Shaping a Minibinder for an Actinomycetes Tail Terminator

How can a small helical protein grip a surface of strands and loops where hydrophobic side chains lie among hydroxyl groups, charges and exposed backbone? The tail terminator from Actinomycetes poses this problem.

Target sequence: MAAHGLQERRNTLAKLKTINGGRAWQGSVDDEAIIPRHTEDGSVMAYAVITFGAPVKTKRDRNLTNSELGQPHVLGATIACVAGDPDDAQDLMADVIELLVDWKPSESADAYEAKGGFGSRRPATENVPTRYIEGLYLETTVNQGVDWDHSVQN

Starting 67-residue binder: SEEEEVREHIKNLVWLYDYMGMPSEMLKRQLAQVFLYFPNVDPRETLKEFDVSEKDIEEVIRILEEN

Predicted structure:
């Protein structure tokens, strides 16, 4: 298992599970039988799905060498905030923003920055009512071995 | 294996695109991130397995070449 970003991914999912009744998963939740639903009317309960990108090395001044300690990596996270009502999806997204934006997923990582988002609607199927989705894209930089002063020292 | 890890990342990203409505610009950027981290895995062959269009594959490769 690659070491870059693993702790940050684990910490982020654990943090996300602290809100909304813990209804957060990493990866796809496409088995319609396990989508959380309100018992009173069967509508979709708000839930979050988080997907992490592989860490990507940041670009540095090409005059710097690889002899320095490890380069920083950007870790991206996409959170789909899903609910059976558009206001509930927006409310969950607002809660996720309050929870994760400006929060550091580790001592060696920057605080997450919001870098984009999207809204969508998934039409009802035979077994699942319409779902509304508010997507949020966050990035952090994992700064292990990064010396920001490399550019100044050159 | 690296190929197995890459396929898992791509499966999740394509799922976000197909089912959650992730915009194609975000998809292509994040697909490129996977192949930057796993440079020994062929992006054309792998992305074709997930029915990514030739146009989008070329854009992912363009993003890869800019890094």
């Amino acid at each position: 298992m690659a070491a870059h970003g693993l702790q940050e991914r684990r910490n982020t999912l654990a943090k996300l599970k602290t809100i909304n009744g813990g209804r957060a998963w990493q990866g796809s939740v496409d088995d319609e039988a396990i989508i959380p639903r309100h018992t009173e009317d069967g509508s979709v309960m708000a839930y979050a799905v988080i997907t992490f990108g592989a860490p990507v090395k940041t670009k540095r001044d090409r005059n710097l060498t690889n002899s320095e300690l490890g380069q920083p990596h950007v870790l991206g996270a996409t959170i789909a905030c899903v609910a059976g009502d558009p206001d509930d999806a927006q409310d969950l997204m607002a809660d996720v923003i309050e929870l994760l934006v400006d929060w550091k997923p580790s001592e060696s990582a920057d605080a997450y920055e919001a870098k984009g988002g999207f809204g969508s609607r998934r039409p009802a199927t035979e077994n699942v009512p319409t779902r509304y989705i508010e997507g949020l894209y966050l990035e952090t930089t994992v700064n292990q071995g990064v010396d920001w002063d490399h550019s100044v020292q050159n | 294996s690296e190929e197995e890890e890459v396929r898992e990342h791509i499966k999740n990203l394509v799922w976000l695109y197909d089912y959650m409505g992730m915009p194609s610009e975000m998809l292509k950027r994040q697909l490129a991130q996977v192949f930057l981290y796993f440079p020994n895995v062929d992006p054309r062959e792998t992305l074709k397995e997930f029915d990514v269009s030739e146009k989008d594959i070329e854009e992912v490769i363009r993003i890869l070449e800019e890094n």

Every structure and effect here is computed, and none is measured. Each mutant is compared with its parent, the best design so far. Residues belong to the binder unless assigned to the target.

Would Q33F with N67F be a step backward for this binder?

Result: Yes, predicted binding worsens. Q33 on helix 2 rests against target V56, while the terminal N67 only grazes target K59. The mutant has no reliable modelled placement, and neither phenylalanine can be singled out.

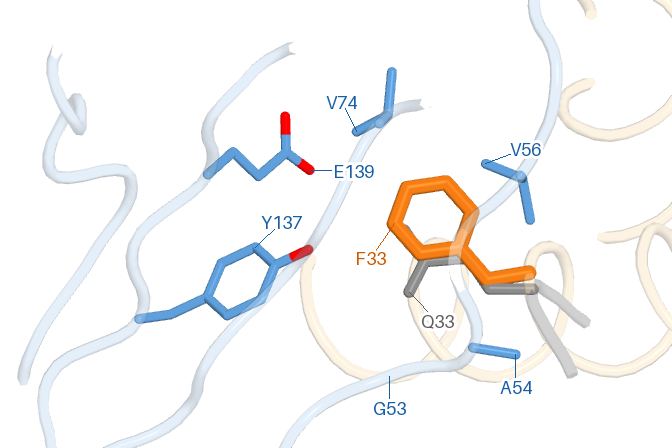
Q33F is shown near target V56, V74 and Y137, with the old side chain gray, the new one orange and target residues blue. Here and below, any dashes link polar atoms that lie close in one sampled model; the text counts only contacts that most of the models share.

Is Q30S with N67H tolerated without loss of affinity?

Result: Yes, and predicted affinity even improves, making this the new parent. Q30 on helix 2 hydrogen-bonds to target T78 and lies against target Y137, whereas neither S30 nor H67 holds a lasting contact. Elsewhere, the Y19 backbone gains a hydrogen bond to target R131, and H9 loses one to the backbone of target F52. These contacts do not readily explain the gain.

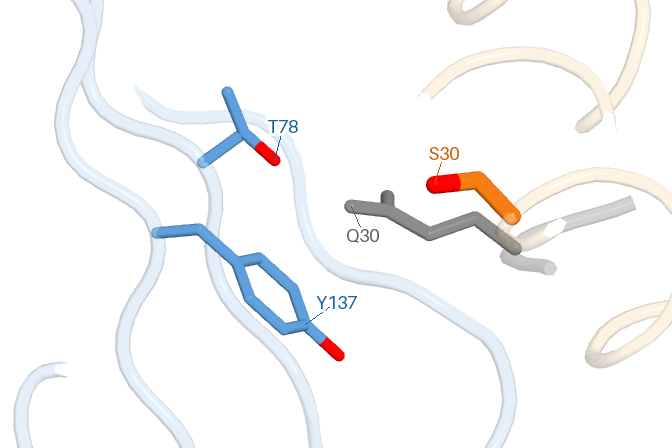
Q30S is shown beside target T78 and Y137.

Does the mutant with N12H and M20Y bind worse than the parent?

Result: Yes, it is predicted to bind far worse. On helix 1, N12 hydrogen-bonds to target S28, while M20 nestles among target Y47, A80, V82 and I133. Rigid rings may fit poorly where a small amide and a flexible chain sit, but no dependable complex emerges to confirm this.

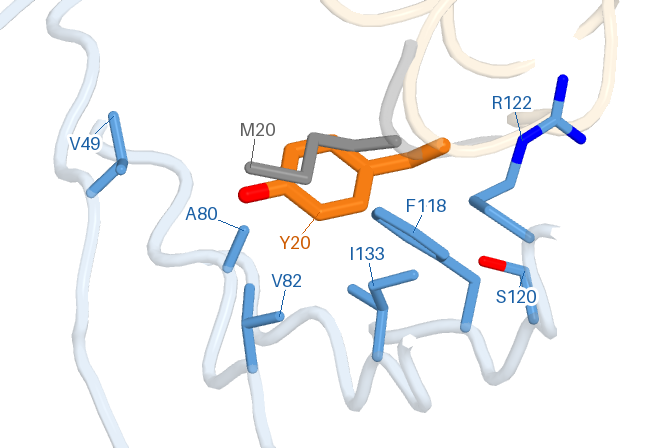
M20Y is laid onto the parent's pose among target A80, V82 and I133.

Does E5Q with F38L raise binding?

Result: It doesn't; it lowers predicted binding sharply. E5 on helix 1 touches target M1, and the loop residue F38 only brushes target A54. Such light contacts hardly explain the loss, and the mutant's placement is uncertain.

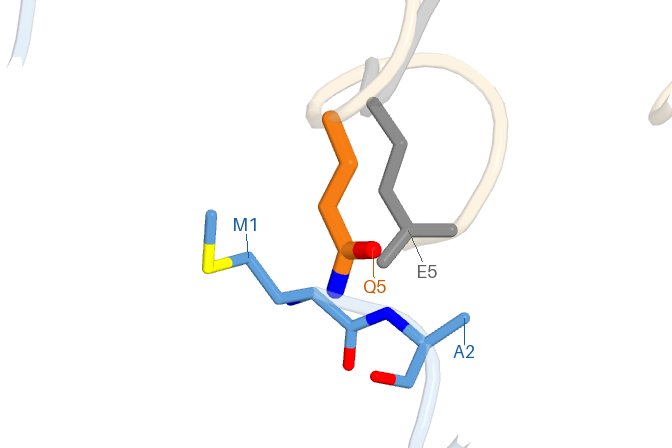
E5Q is overlaid on the parent near target M1 and A2.

Does N12T with M22F compromise binding?

Result: Yes, modelled binding is badly compromised, with no clear bound position. Threonine may not reach target S28 as N12 does, and phenylalanine may crowd the spot where the loop residue M22 meets target T78 and F118.

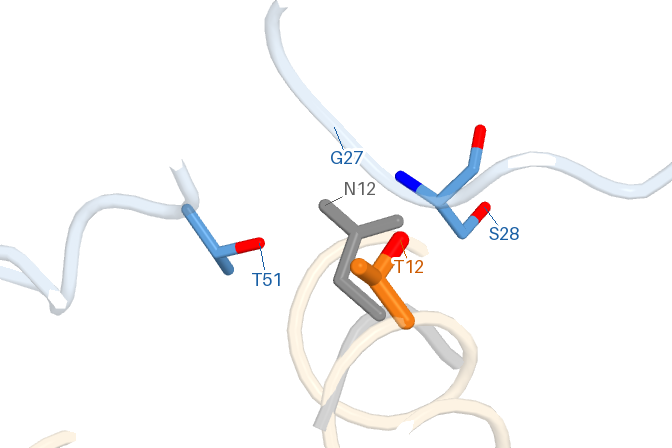
N12T is overlaid on the parent beside target G27, S28 and T51.

Is K11R with N12L harmful or helpful to the complex?

Result: Very harmful, according to the prediction, which finds no convincing arrangement. K11 only skims target S28 and D30, while leucine cannot make N12's side-chain hydrogen bonds to target S28. Histidine, threonine and leucine all accompany large losses, suggesting that asparagine's geometry matters, although none of them is tested alone.

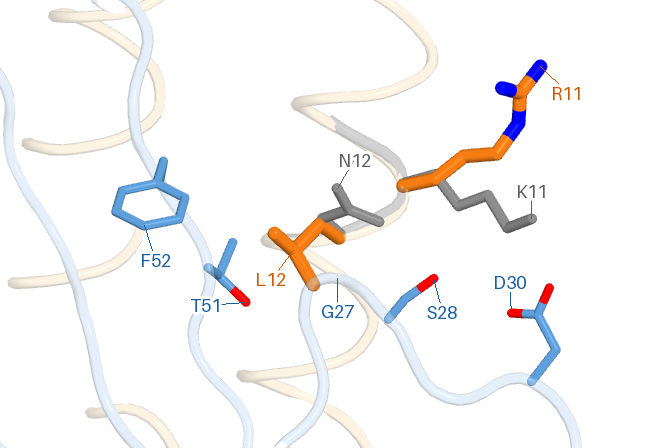
N12L and K11R are laid onto the parent's pose near target G27, S28, D30 and T51.

Would E5D with Y37N set the binder back?

Result: Yes, predicted binding worsens greatly, and the placement becomes unreliable. Y37 on helix 2 spreads its ring over target H4, A54 and P55, a surface asparagine probably cannot cover. Shortening E5 beside target M1 may also contribute.

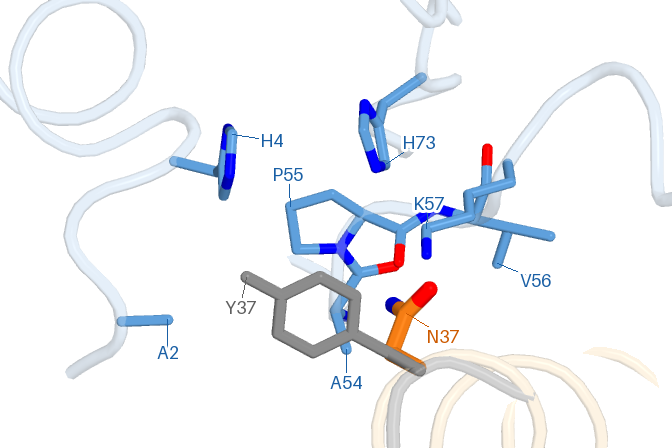
Y37N is overlaid on the parent against target H4, A54 and P55.

Can the binder take M26W and Q33H without losing affinity?

Result: No, much of the predicted affinity is lost. On helix 2, M26 lies against target F118 and Y137, and Q33 against target V56. Tryptophan may be too bulky to settle beside those aromatic rings as methionine does, but the modelled complex is doubtful and H33 could share the blame.

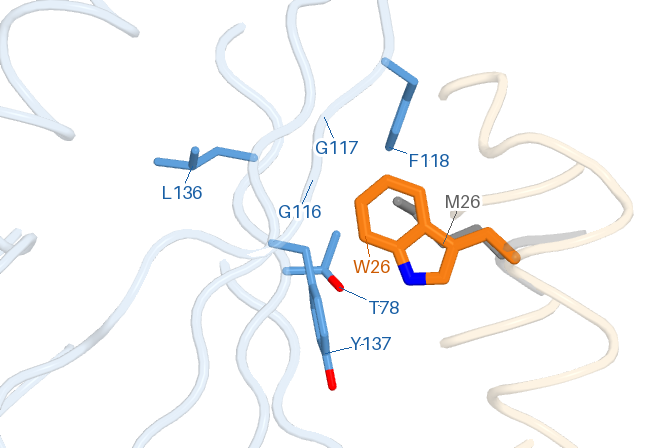
M26W is shown near target T78, F118 and Y137.

Is the design a worse binder than its parent after H9Y and Y17H?

Result: No, it is predicted to bind far better, so both changes pass to the new parent. H9 on helix 1 touches target A54, whereas Y9 also reaches target A2 and G53. The larger ring plausibly covers these small residues better. Position 17 has no persistent contact before or after, though it could act indirectly. Elsewhere, W15 and Y37 gain hydrogen bonds to target D30 and H4, respectively. Y19 trades its backbone bond to target R131 for packing against target R122, and M20 loses touch with target V82.

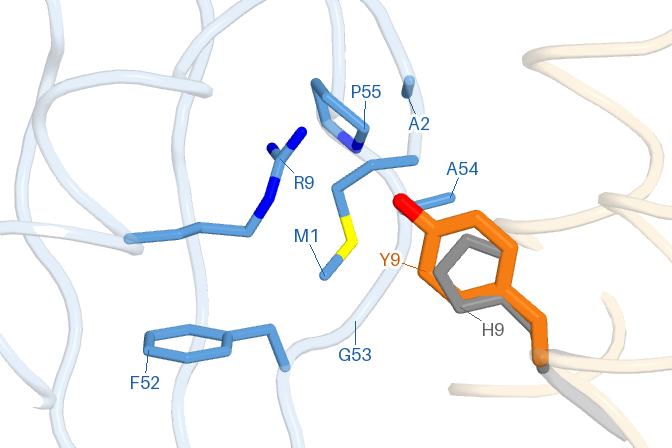
H9Y is shown beside target A2, G53 and A54.

Does Y19I with K28R raise binding?

Result: It does in the prediction, and this mutant becomes the parent. I19 on helix 1 leans on target R122 just as tyrosine does, so that contact apparently needs no ring. Position 28 on helix 2 makes no lasting contact with either side chain, and W15 loses its hydrogen bond to target D30. The contacts leave the improvement unexplained.

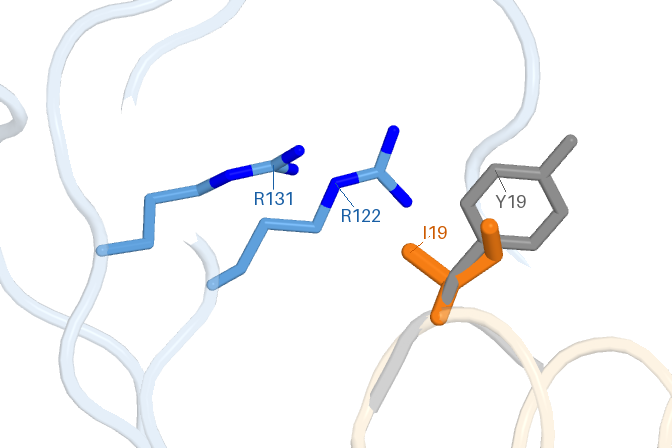
Y19I is shown next to target R122 and R131.

Does W15F with M22I compromise binding?

Result: Yes, computed binding suffers severely, and no trustworthy placement remains. W15 on helix 1 covers target S28, V29 and V49 and hydrogen-bonds to the backbone of target V29. Phenylalanine is smaller and lacks the ring NH, so it probably gives up both coverage and that bond. Branched isoleucine may also fit against target F118 less well than M22.

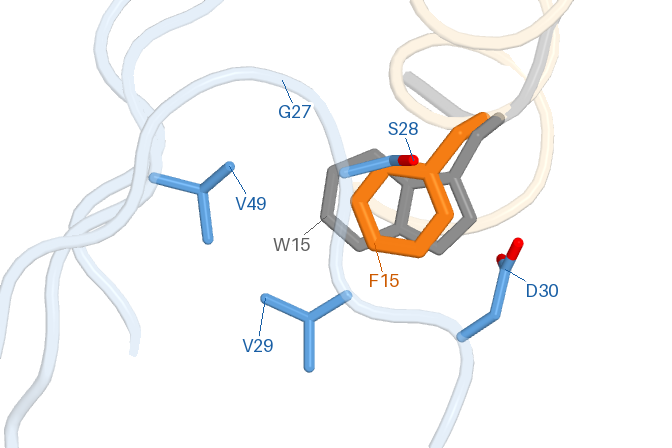
W15F is overlaid on the parent near target S28, V29 and V49.

Is L13T with L16K harmful or helpful to the complex?

Result: Harmful, with a large predicted loss and an uncertain arrangement. On helix 1, L13 only grazes target T51, while L16 sits against target T51 and T78. Lysine would probably bury a charge there without a partner, and threonine at 13 may weaken the helix.

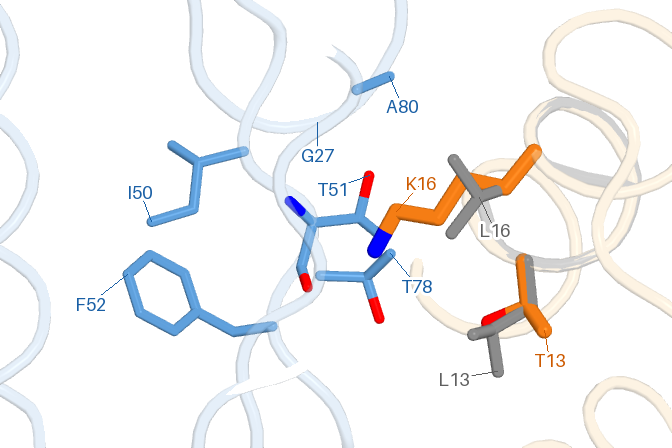
L16K and L13T are laid onto the parent's pose near target T51 and T78.

Would M20I with Y37E be a step backward?

Result: Yes, expected binding worsens greatly, with no reliable complex. In this parent, M20 reaches target A80, V82 and I133 while its backbone hydrogen-bonds to target S120, and the shorter, branched isoleucine may not span that patch. Glutamate replaces the ring covering target H4, A54 and P55 with a charge, another plausible cost.

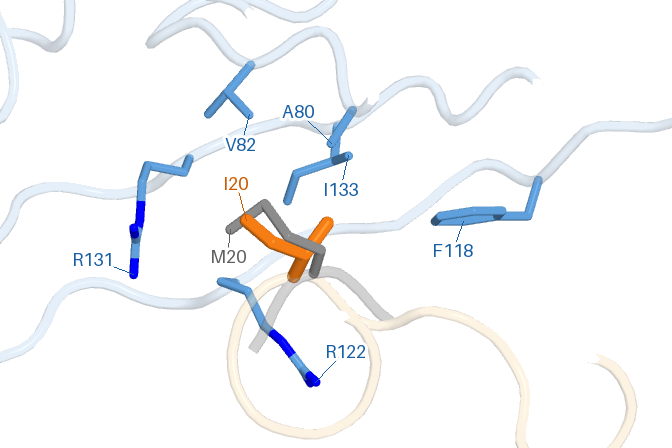
M20I is shown among target A80, V82 and I133.

Is Y9F with M20S tolerated without loss of affinity?

Result: No, predicted affinity falls steeply, and the bound position is unclear. Phenylalanine keeps a ring that could cover target G53 and A54, whereas serine seems too small and polar for target A80, V82 and I133. Tyrosine, isoleucine and serine at 20 all accompany large losses, which suggests a need for a long, flexible, nonpolar chain. A role for the missing Y9 hydroxyl cannot be excluded.

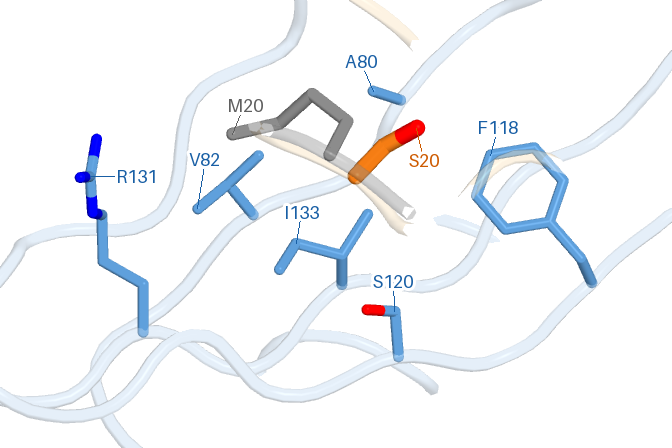
M20S is overlaid on the parent near target A80, V82, S120 and I133.

Does the mutant with V34H and Y37W bind worse than the parent?

Result: Yes, it is modelled as binding far worse. On helix 2, V34 only brushes target A54, while H34 lies against target G53 and A54 and hydrogen-bonds to the latter's backbone. W37 keeps tyrosine's packing partners and adds target M1 and H73, but loses the hydrogen bond to target H4. That loss or crowding may matter, though the broader contacts offer no clear explanation.

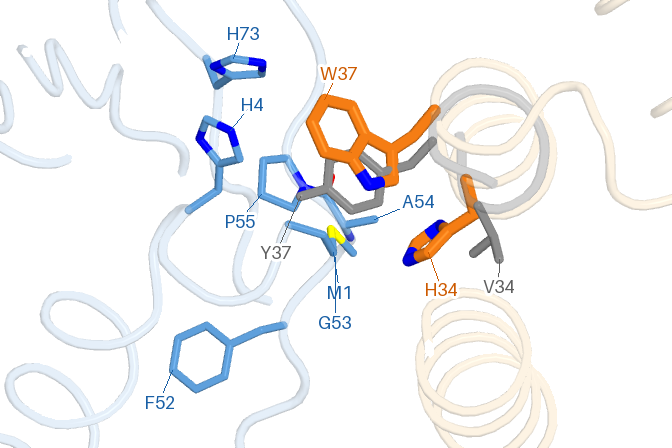
Y37W and V34H are shown near target H4, G53, A54, P55 and H73.

Does L13Y with Y37H raise binding?

Result: It doesn't; predicted binding drops a long way. Y13 merely skims target T51, F52 and G53. H37 stays on target A54 and P55 and hydrogen-bonds to the latter's backbone, but no longer engages target H4. M26 also loses contact with target Y137. Asparagine, glutamate, tryptophan and histidine at 37 all accompany large losses, so tyrosine's size and hydroxyl may suit this spot, although each comes with a second change.

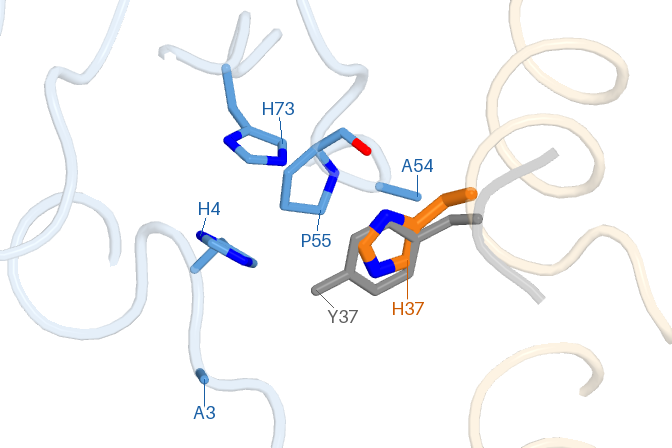
Y37H is shown beside target H4, A54 and P55.

The best design carries H9Y, Y17H, Y19I, K28R, Q30S and N67H. It has a confidently modelled interface and is predicted to bind far better than the starting binder.

Final sequence: SEEEEVREYIKNLVWLHDIMGMPSEMLRRSLAQVFLYFPNVDPRETLKEFDVSEKDIEEVIRILEEH

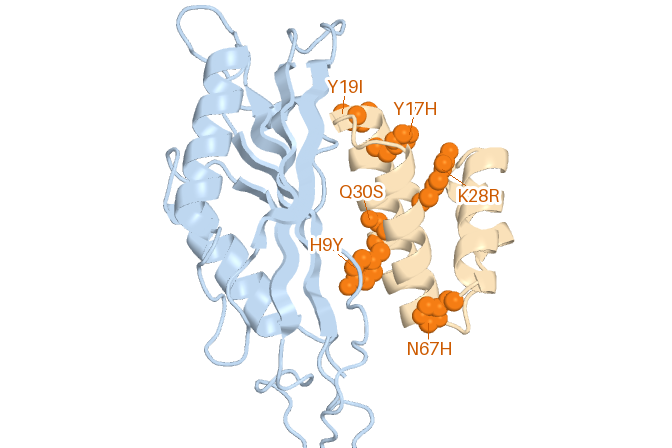
The whole final complex is shown with the target pale blue, the binder pale orange and side chains that differ from the start as orange spheres.

The predictions favor a binder whose first helix carries much of the interface. That means a tyrosine at 9 over target G53 and A54, a small amide at 12 bonding to target S28, and a tryptophan at 15 that covers target V29 and bonds to its backbone. They also favor nonpolar chains further along: leucine at 16 on target T51 and T78, isoleucine at 19 against target R122, and flexible methionine at 20 among target A80, V82 and I133. Beyond that helix, M22, P23 and M26 gather around target F118, Q33 meets target V56, and Y37 covers target A54 and P55 while bonding to target H4.

Because the changes come in pairs, these single-position preferences remain inferences. With that caution, the predictions argue against charge at 16 or 37, bulky rings at 20, 22, 26 or 33, and replacing N12, W15, M20 or Y37, even when the substitute touches more of the target.